Interviewer: The target is a YtfJ family protein, with this sequence: MLFSVRSVRSLAVATLLLPFFASAHNFVVGERVSPMGIADRGELLEQQGKLSYQRWNSAQLTGKVRVVLYLAGRMSAKDENNAVIEAISAAKLPHDRYQTTTIINTDDAIPGSAIFVRNSIESSKKTSPWAQFVVDSLGAGQRAWQLKPGGSTVVVLDKTGAVRFAQEGALSPQQVQEVTALLHQLVS

The starting minibinder is: SDEEDLSEILRVADRLYERIEEEVEDEELFEEFLRIFREFGRALNSRDVEAAIRVLRRLLRLAEENGVSVVDEEEGAHEVLDRIRRRRQ

The two are predicted to dock like this:
């Protein structure tokens, strides 16, 4: 039996029901994120110019204050939260106490573009070796954290890994300021 | 640079793909879009800006022929692609 991708388009009925399902993510302030692991690609490592991948899991989200960015592998998802990304960069947070973790769901990319997206992530790792990049080829994080497809999600963790802020979608200017202030407080 | 051009081309493709996901109910037409998107993906993977533009124009024309709107507020998709090609000489 030949299966089509019709099921993805059939979820358009769920769009008509959005008022019932608008707050789907499962982050809880004060708790660690729901456990999940990524083995299909995983964390991108750079050592002396050589790139490799290793298994990654959410237990690794401790030890530093952290912003976790979970992105669909689409430019629109990255662009959705450029303002907070730029604000974090401008804050010049110390790398020994702060780390950005960017997880890119390449299963949630334009058909056929996953290799291009992955190559872009590899370039980003070379220019920002202090940042953590994780390639989620099967969308494990989207399922574990109950995230909508296509967009971006911003989560702030303290050094114990407890959630201090979570937002699915674009942050407002007020939320960008809130996140920036929180990061300075937590890194102090 | 080629990376900047490809990123801008990909933004146009993202908007189109979103509209196709929302508007196209005909299974055969949707599968035709997917086949052409995979061809677009191969052009991206080869970093072939001219091929990426050429294939994306095919997607845009197929969308237009079937009543799928890709209207940007400031600049149309074809205009963005024309600007990129002019910039490259």

Designer: Every structure and effect described here is a computed prediction, not a measurement.

Interviewer: How does the binder mutation Asp26→Gln affect the favourability of binding?

Designer: It is predicted to be about the same, so the starting design stays. This loop position makes no lasting contact with the target, whether its side chain is charged or neutral.

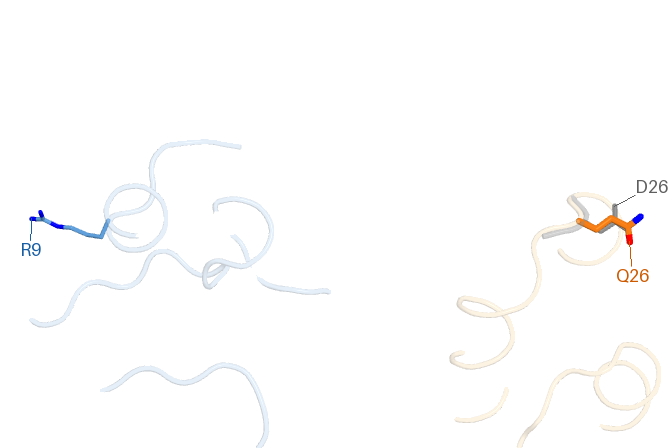
Asp26→Gln with target Arg9, showing the old side chain in gray, the new one in orange and the target residue in blue. In every panel, a dashed line is a polar contact in that particular model; the text follows the consensus of the predictions, so the two can differ.

Interviewer: Is Glu3→Arg + Leu44→Phe bad news for binding?

Designer: Yes, predicted binding is worse, and both are dropped. In helix 1, Glu3 grazes target Phe116, while arginine finds no stable partner. In helix 2, Phe44 rests against Phe116 as leucine did, but binder Leu6 loses that contact. Binder Asp14 also trades a hydrogen bond to the target's Met75 backbone for one to Ser76. The larger ring may crowd the site, though neither mutation is tested alone.

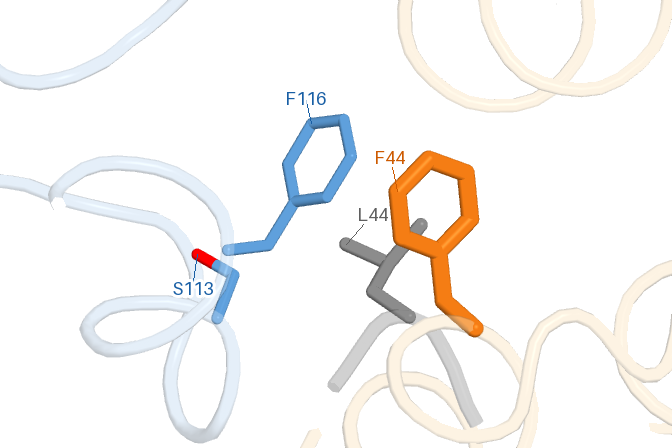
Leu44→Phe with target Ser113 and Phe116.

Interviewer: Would the Glu25→Asp variant bind better or worse than the starting design?

Designer: About the same in the prediction, so it is not kept. Neither acid engages the target from this loop. Binder Arg11 stops packing against target Asp79, at no apparent cost.

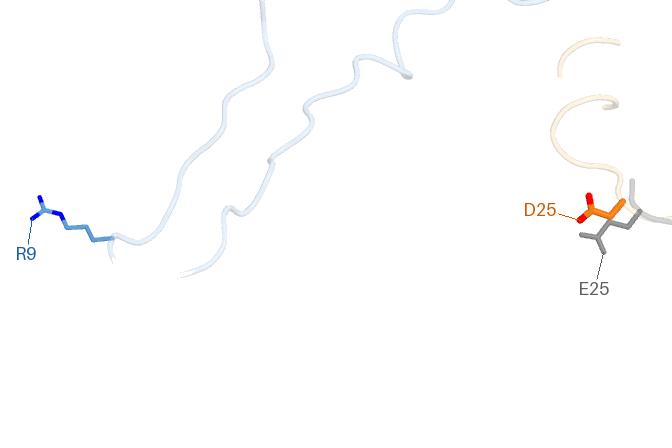
Glu25→Asp with target Arg9.

Interviewer: What does Glu27→Gln + Phe30→Trp do to the favourability of binding?

Designer: It is computed to be essentially unaffected, and neither is retained. Both positions lie early in helix 2 without a steady hold on the target, even with the larger tryptophan.

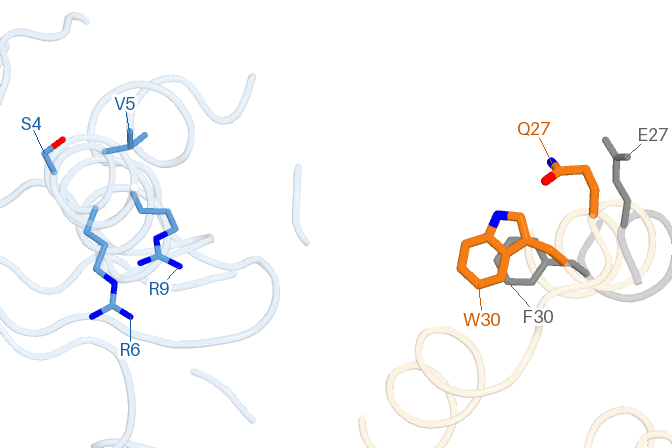
Glu27→Gln + Phe30→Trp with target Ser4, Val5, Arg6 and Arg9.

Interviewer: Is Ser7→Phe bad news for the binder?

Designer: No, it's good news for predicted binding, and this becomes the best design so far. Ser7, in helix 1, only brushes target Met75. Phenylalanine packs against the target's Met75, Phe116 and Ser120, although binder Arg11 loses its packing with target Asp79. The ring probably helps by covering a largely nonpolar patch that serine is too small and polar to fill.

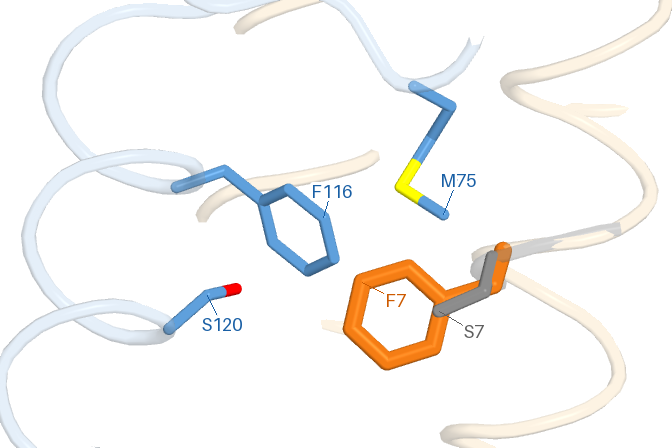
Ser7→Phe with target Met75, Phe116 and Ser120.

Interviewer: Would adding Leu34→Val make that design bind better or worse?

Designer: Better, by prediction, so Val34 is carried forward with Phe7. Both leucine and the shorter valine sit against target Pro111 from helix 2, and binder Glu18 loses a hydrogen bond to target Ser76. These contacts don't explain the gain.

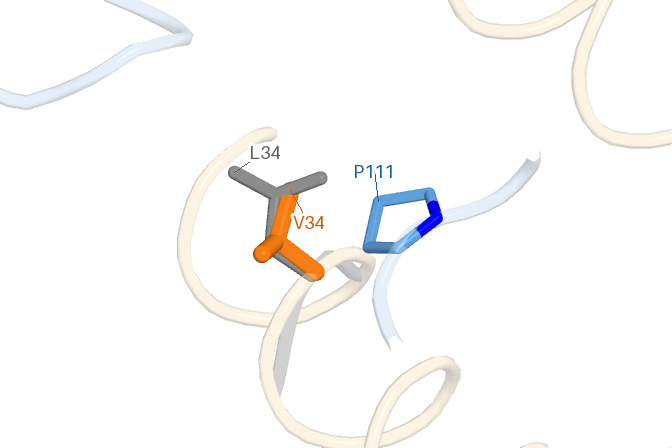
Leu34→Val with target Pro111, the old binder overlaid on the new pose.

Interviewer: How does the favourability of binding respond to Glu3→Gln + Glu27→Asp?

Designer: It stays about level in the model, so both are left behind. Neither glutamate has a lasting contact in the best design so far. Gln3 now skims target Phe116 and Ser120, and Asp27 forms a salt bridge with target Arg6. A new charge pair need not help, perhaps because both partners give up favourable interactions with water.

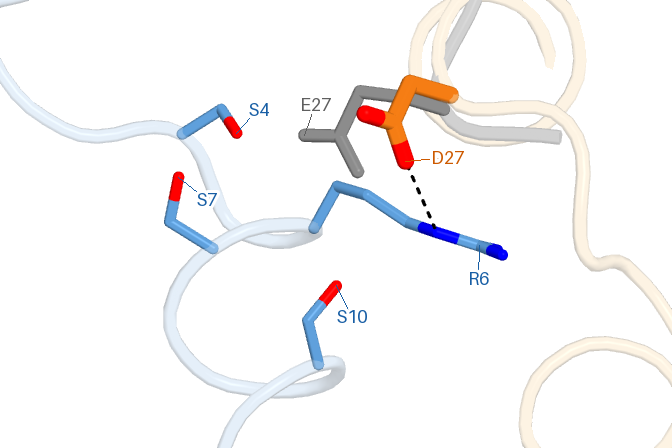
Glu27→Asp with target Ser4, Arg6, Ser7 and Ser10.

Interviewer: Does Phe37→Asp + Arg47→Leu spell bad news for binding?

Designer: Yes, predicted binding is far worse, and the pair is discarded. Phe37, in helix 2, lies against target Ile110 and Pro111, while the binder's loop residue Arg47 just reaches target Phe116. The variant cannot be placed reliably on the target, so its contacts are unknown. Putting a charge against a nonpolar surface is the likely problem, but Leu47 may contribute.

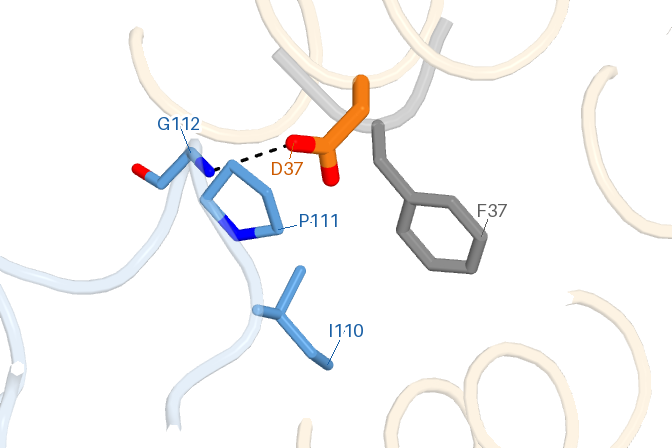
Phe37→Asp with target Ile110, Pro111 and Gly112.

Interviewer: Would Leu10→Met + Gly41→Pro bind better or worse than the best design so far?

Designer: Far worse, according to the prediction, so neither stays. Leu10, in helix 1, nestles against target Met75 and Phe116, whereas methionine makes only glancing contacts. Gly41 lightly touches target Gly112 and Ser113, and proline presses on Gly112. The binder's Leu6, Phe7 and Phe37 lose their packing with target Phe116, Ser120 and Pro111, respectively. Proline lacks the backbone hydrogen that a helix uses for bonding and may distort helix 2, but the two effects can't be separated.

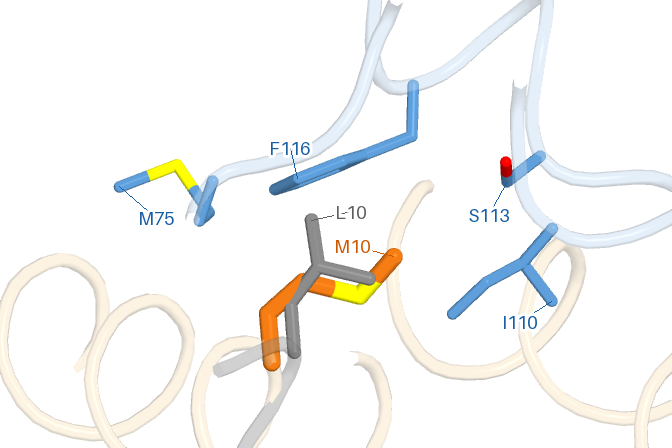
Leu10→Met with target Met75, Ile110, Ser113 and Phe116.

Interviewer: How is the favourability of binding affected by Asp14→Glu + Leu16→Val?

Designer: It is predicted to go up, and both helix 1 mutations join the best design so far. Glu14 keeps aspartate's packing against target Arg74 and Ile110 and its hydrogen bonds to the backbone of Met75 and Ser76. It adds packing with Met75 and a further hydrogen bond to Ser76, while binder Leu10 gains target Ile110.

In exchange, binder Tyr17 loses its packing and binder Glu21 its salt bridge with target Arg74, and binder Arg38 leaves target Pro111. Position 16 has no stable target contact either way. Glutamate's longer reach is a plausible explanation, though an indirect effect of Val16 remains possible.

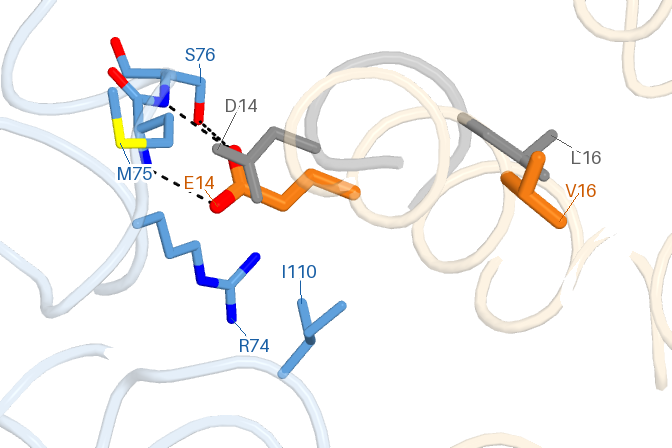
Asp14→Glu + Leu16→Val with target Arg74, Met75, Ser76 and Ile110.

Interviewer: Is Ser46→Ala bad news for binding?

Designer: Neither good nor bad, as modelled, so serine stays. This helix 2 position doesn't engage the target with or without its hydroxyl.

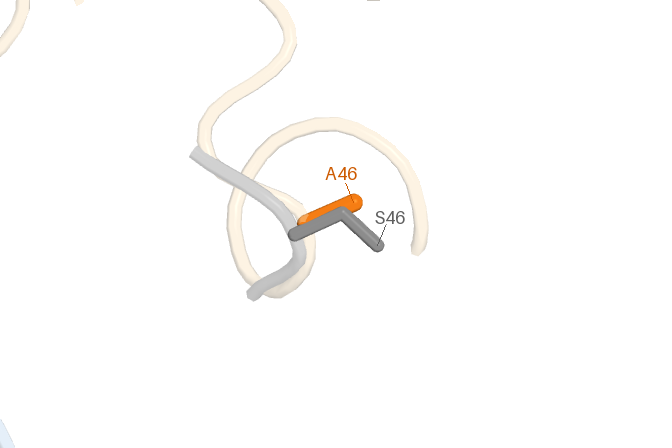
Ser46→Ala, with no target residue near enough to draw.

Interviewer: Would the Leu10→Lys + Arg11→Ser variant bind better or worse?

Designer: It is expected to bind far worse than the best design so far, and is dropped. Leu10 contacts target Met75, Ile110 and Phe116, but lysine keeps only Phe116. Its neighbour Arg11 leans on target Met75 and forms a salt bridge with Asp79, and serine does neither.

The binder shifts, and its Glu14 loses a hydrogen bond to target Ser76. Binder Glu18 and Glu21 gain salt bridges to target Arg74, and binder Arg38 regains target Pro111, without making up the loss. A charge in the nonpolar patch, the missing arginine or both could be responsible.

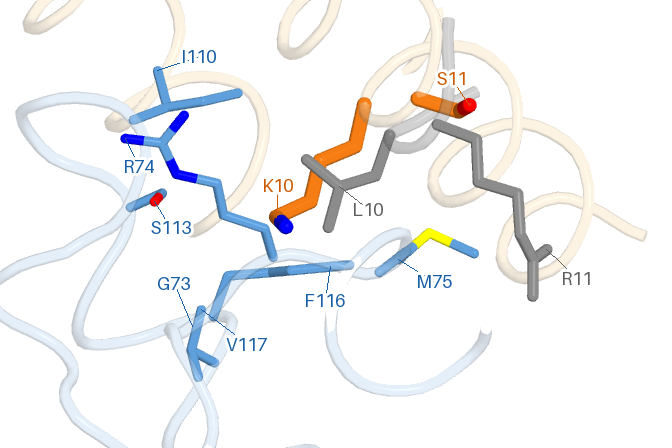
Leu10→Lys + Arg11→Ser with target residues including Arg74, Met75, Ile110 and Phe116.

Interviewer: Does Asp82→Ser change how favourable binding is?

Designer: Not appreciably in the prediction, so it is set aside. Position 82 is in helix 4, and neither side chain takes part in the interface.

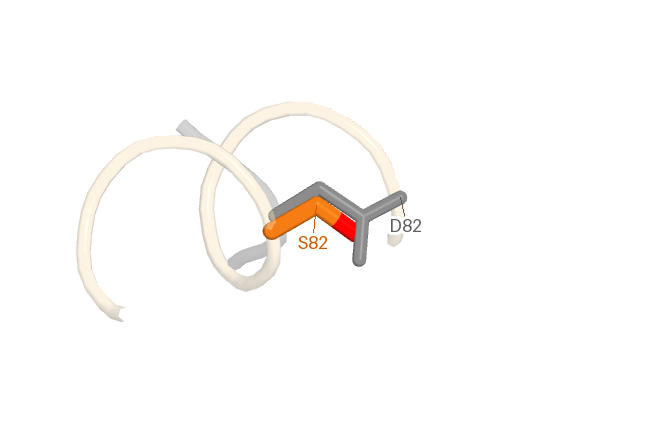
Asp82→Ser, with no target residue close enough to show.

Interviewer: Is Ser69→Gln bad news, then?

Designer: No, it is neutral for computed binding and isn't adopted. Serine has no regular partner on the target from this loop, and the longer glutamine finds none.

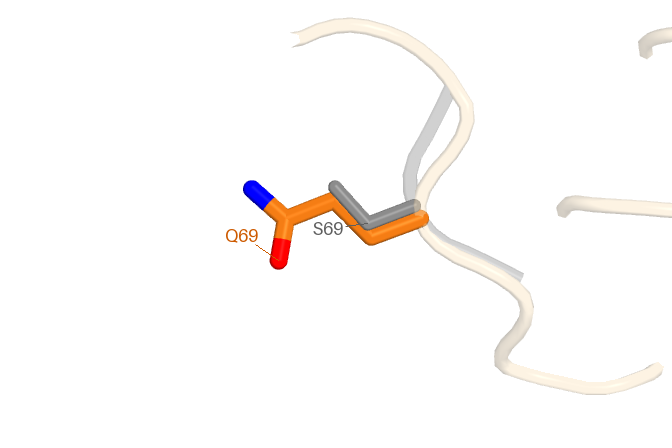
Ser69→Gln, with no target residue in drawing range.

Interviewer: Would Ala13→Trp + Leu44→Trp bind better or worse than the best design so far?

Designer: Far worse in the model, so both are rejected. In helix 1, Ala13 scarcely meets target Ile110, while tryptophan packs against it. Trp44 keeps leucine's contact with target Phe116, and binder Glu21 regains its salt bridge to target Arg74. However, the binder's Leu6, Phe7 and Leu10 lose their packing with target Phe116, Ser120 and Ile110, respectively. The bulky rings may prop helix 1 away. Both variants that enlarge position 44 lose the Leu6 contact, which suggests limited room, although each carries another mutation.

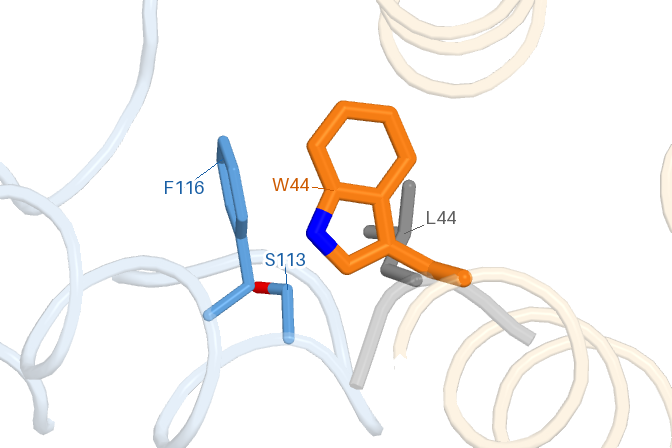
Leu44→Trp with target Ser113 and Phe116.

Interviewer: What happens to the favourability of binding with Ile9→Ala?

Designer: It is predicted to hold about steady, and isoleucine remains. Although position 9 is in helix 1 beside Leu10, neither the large nor the small side chain makes a persistent target contact.

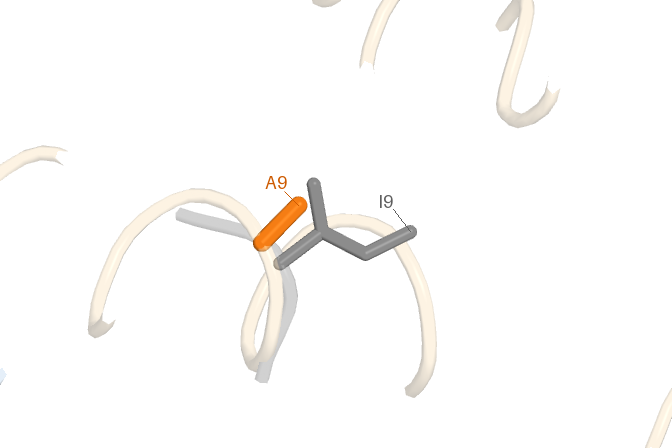
Ile9→Ala, with no target residue near enough to appear.

Interviewer: Is Phe30→Tyr bad news for binding?

Designer: Neither good nor bad, by prediction, so it isn't carried forward. Tyrosine rests against target Arg6, where phenylalanine has no settled contact. As with binder Asp27, reaching that arginine seems to add little.

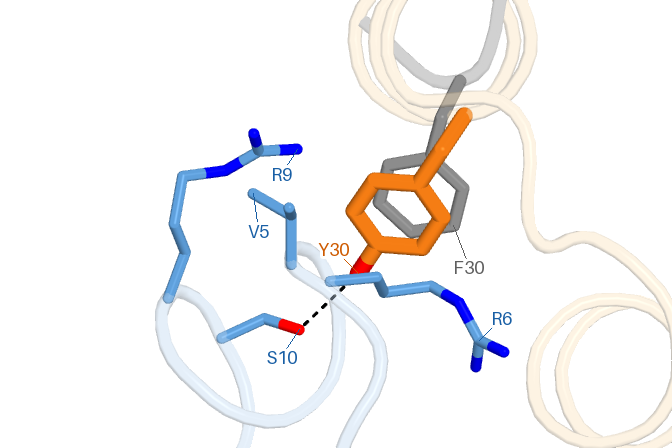
Phe30→Tyr with target Val5, Arg6, Arg9 and Ser10.

Interviewer: Which design comes out best overall?

Designer: The one carrying Ser7→Phe + Asp14→Glu + Leu16→Val + Leu34→Val. It is predicted to bind far better than the starting design, with a confidently modelled interface. Its sequence is: SDEEDLFEILRVAERVYERIEEEVEDEELFEEFVRIFREFGRALNSRDVEAAIRVLRRLLRLAEENGVSVVDEEEGAHEVLDRIRRRRQ

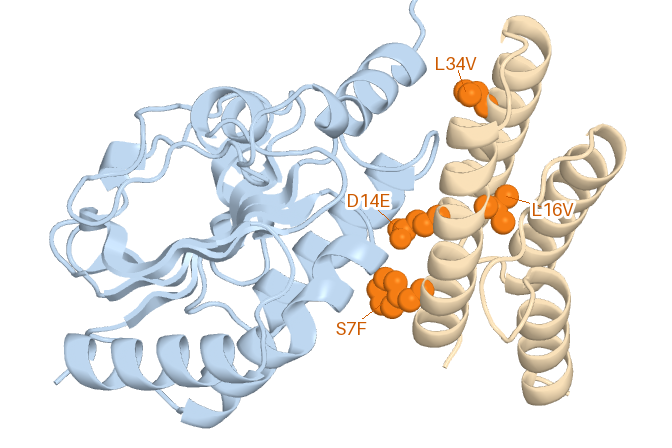
The whole final complex, with the target in pale blue, the binder in pale orange and the side chains that differ from the start as orange spheres.

Interviewer: So what does this target want from a binder?

Designer: The predictions favour a closely fitted nonpolar face on helices 1 and 2. Binder Leu6, Phe7, Leu10 and Leu44 gather around target Phe116, with Phe7 and Leu10 also covering target Met75. An aromatic ring does better than serine at position 7. Binder Tyr17 and Phe37 lay their rings against target Ile110 and Pro111, and valine is preferred to leucine at nearby binder position 34.

Polar contacts complete the favoured interface. Binder Glu14 hydrogen-bonds to target Met75 and Ser76, and binder Arg11 pairs with target Asp79. Binder Asn45 rests on target Ile115 and hydrogen-bonds to the Phe116 backbone.

The predictions disfavour variants with a charge at binder position 10 or 37, the loss of Arg11, methionine at 10 alongside proline at 41, or bulky rings at 13 and 44, though all these warnings come from paired mutations. Reaching for target Arg6 brings no predicted gain, nor do the variants that change only positions outside the interface.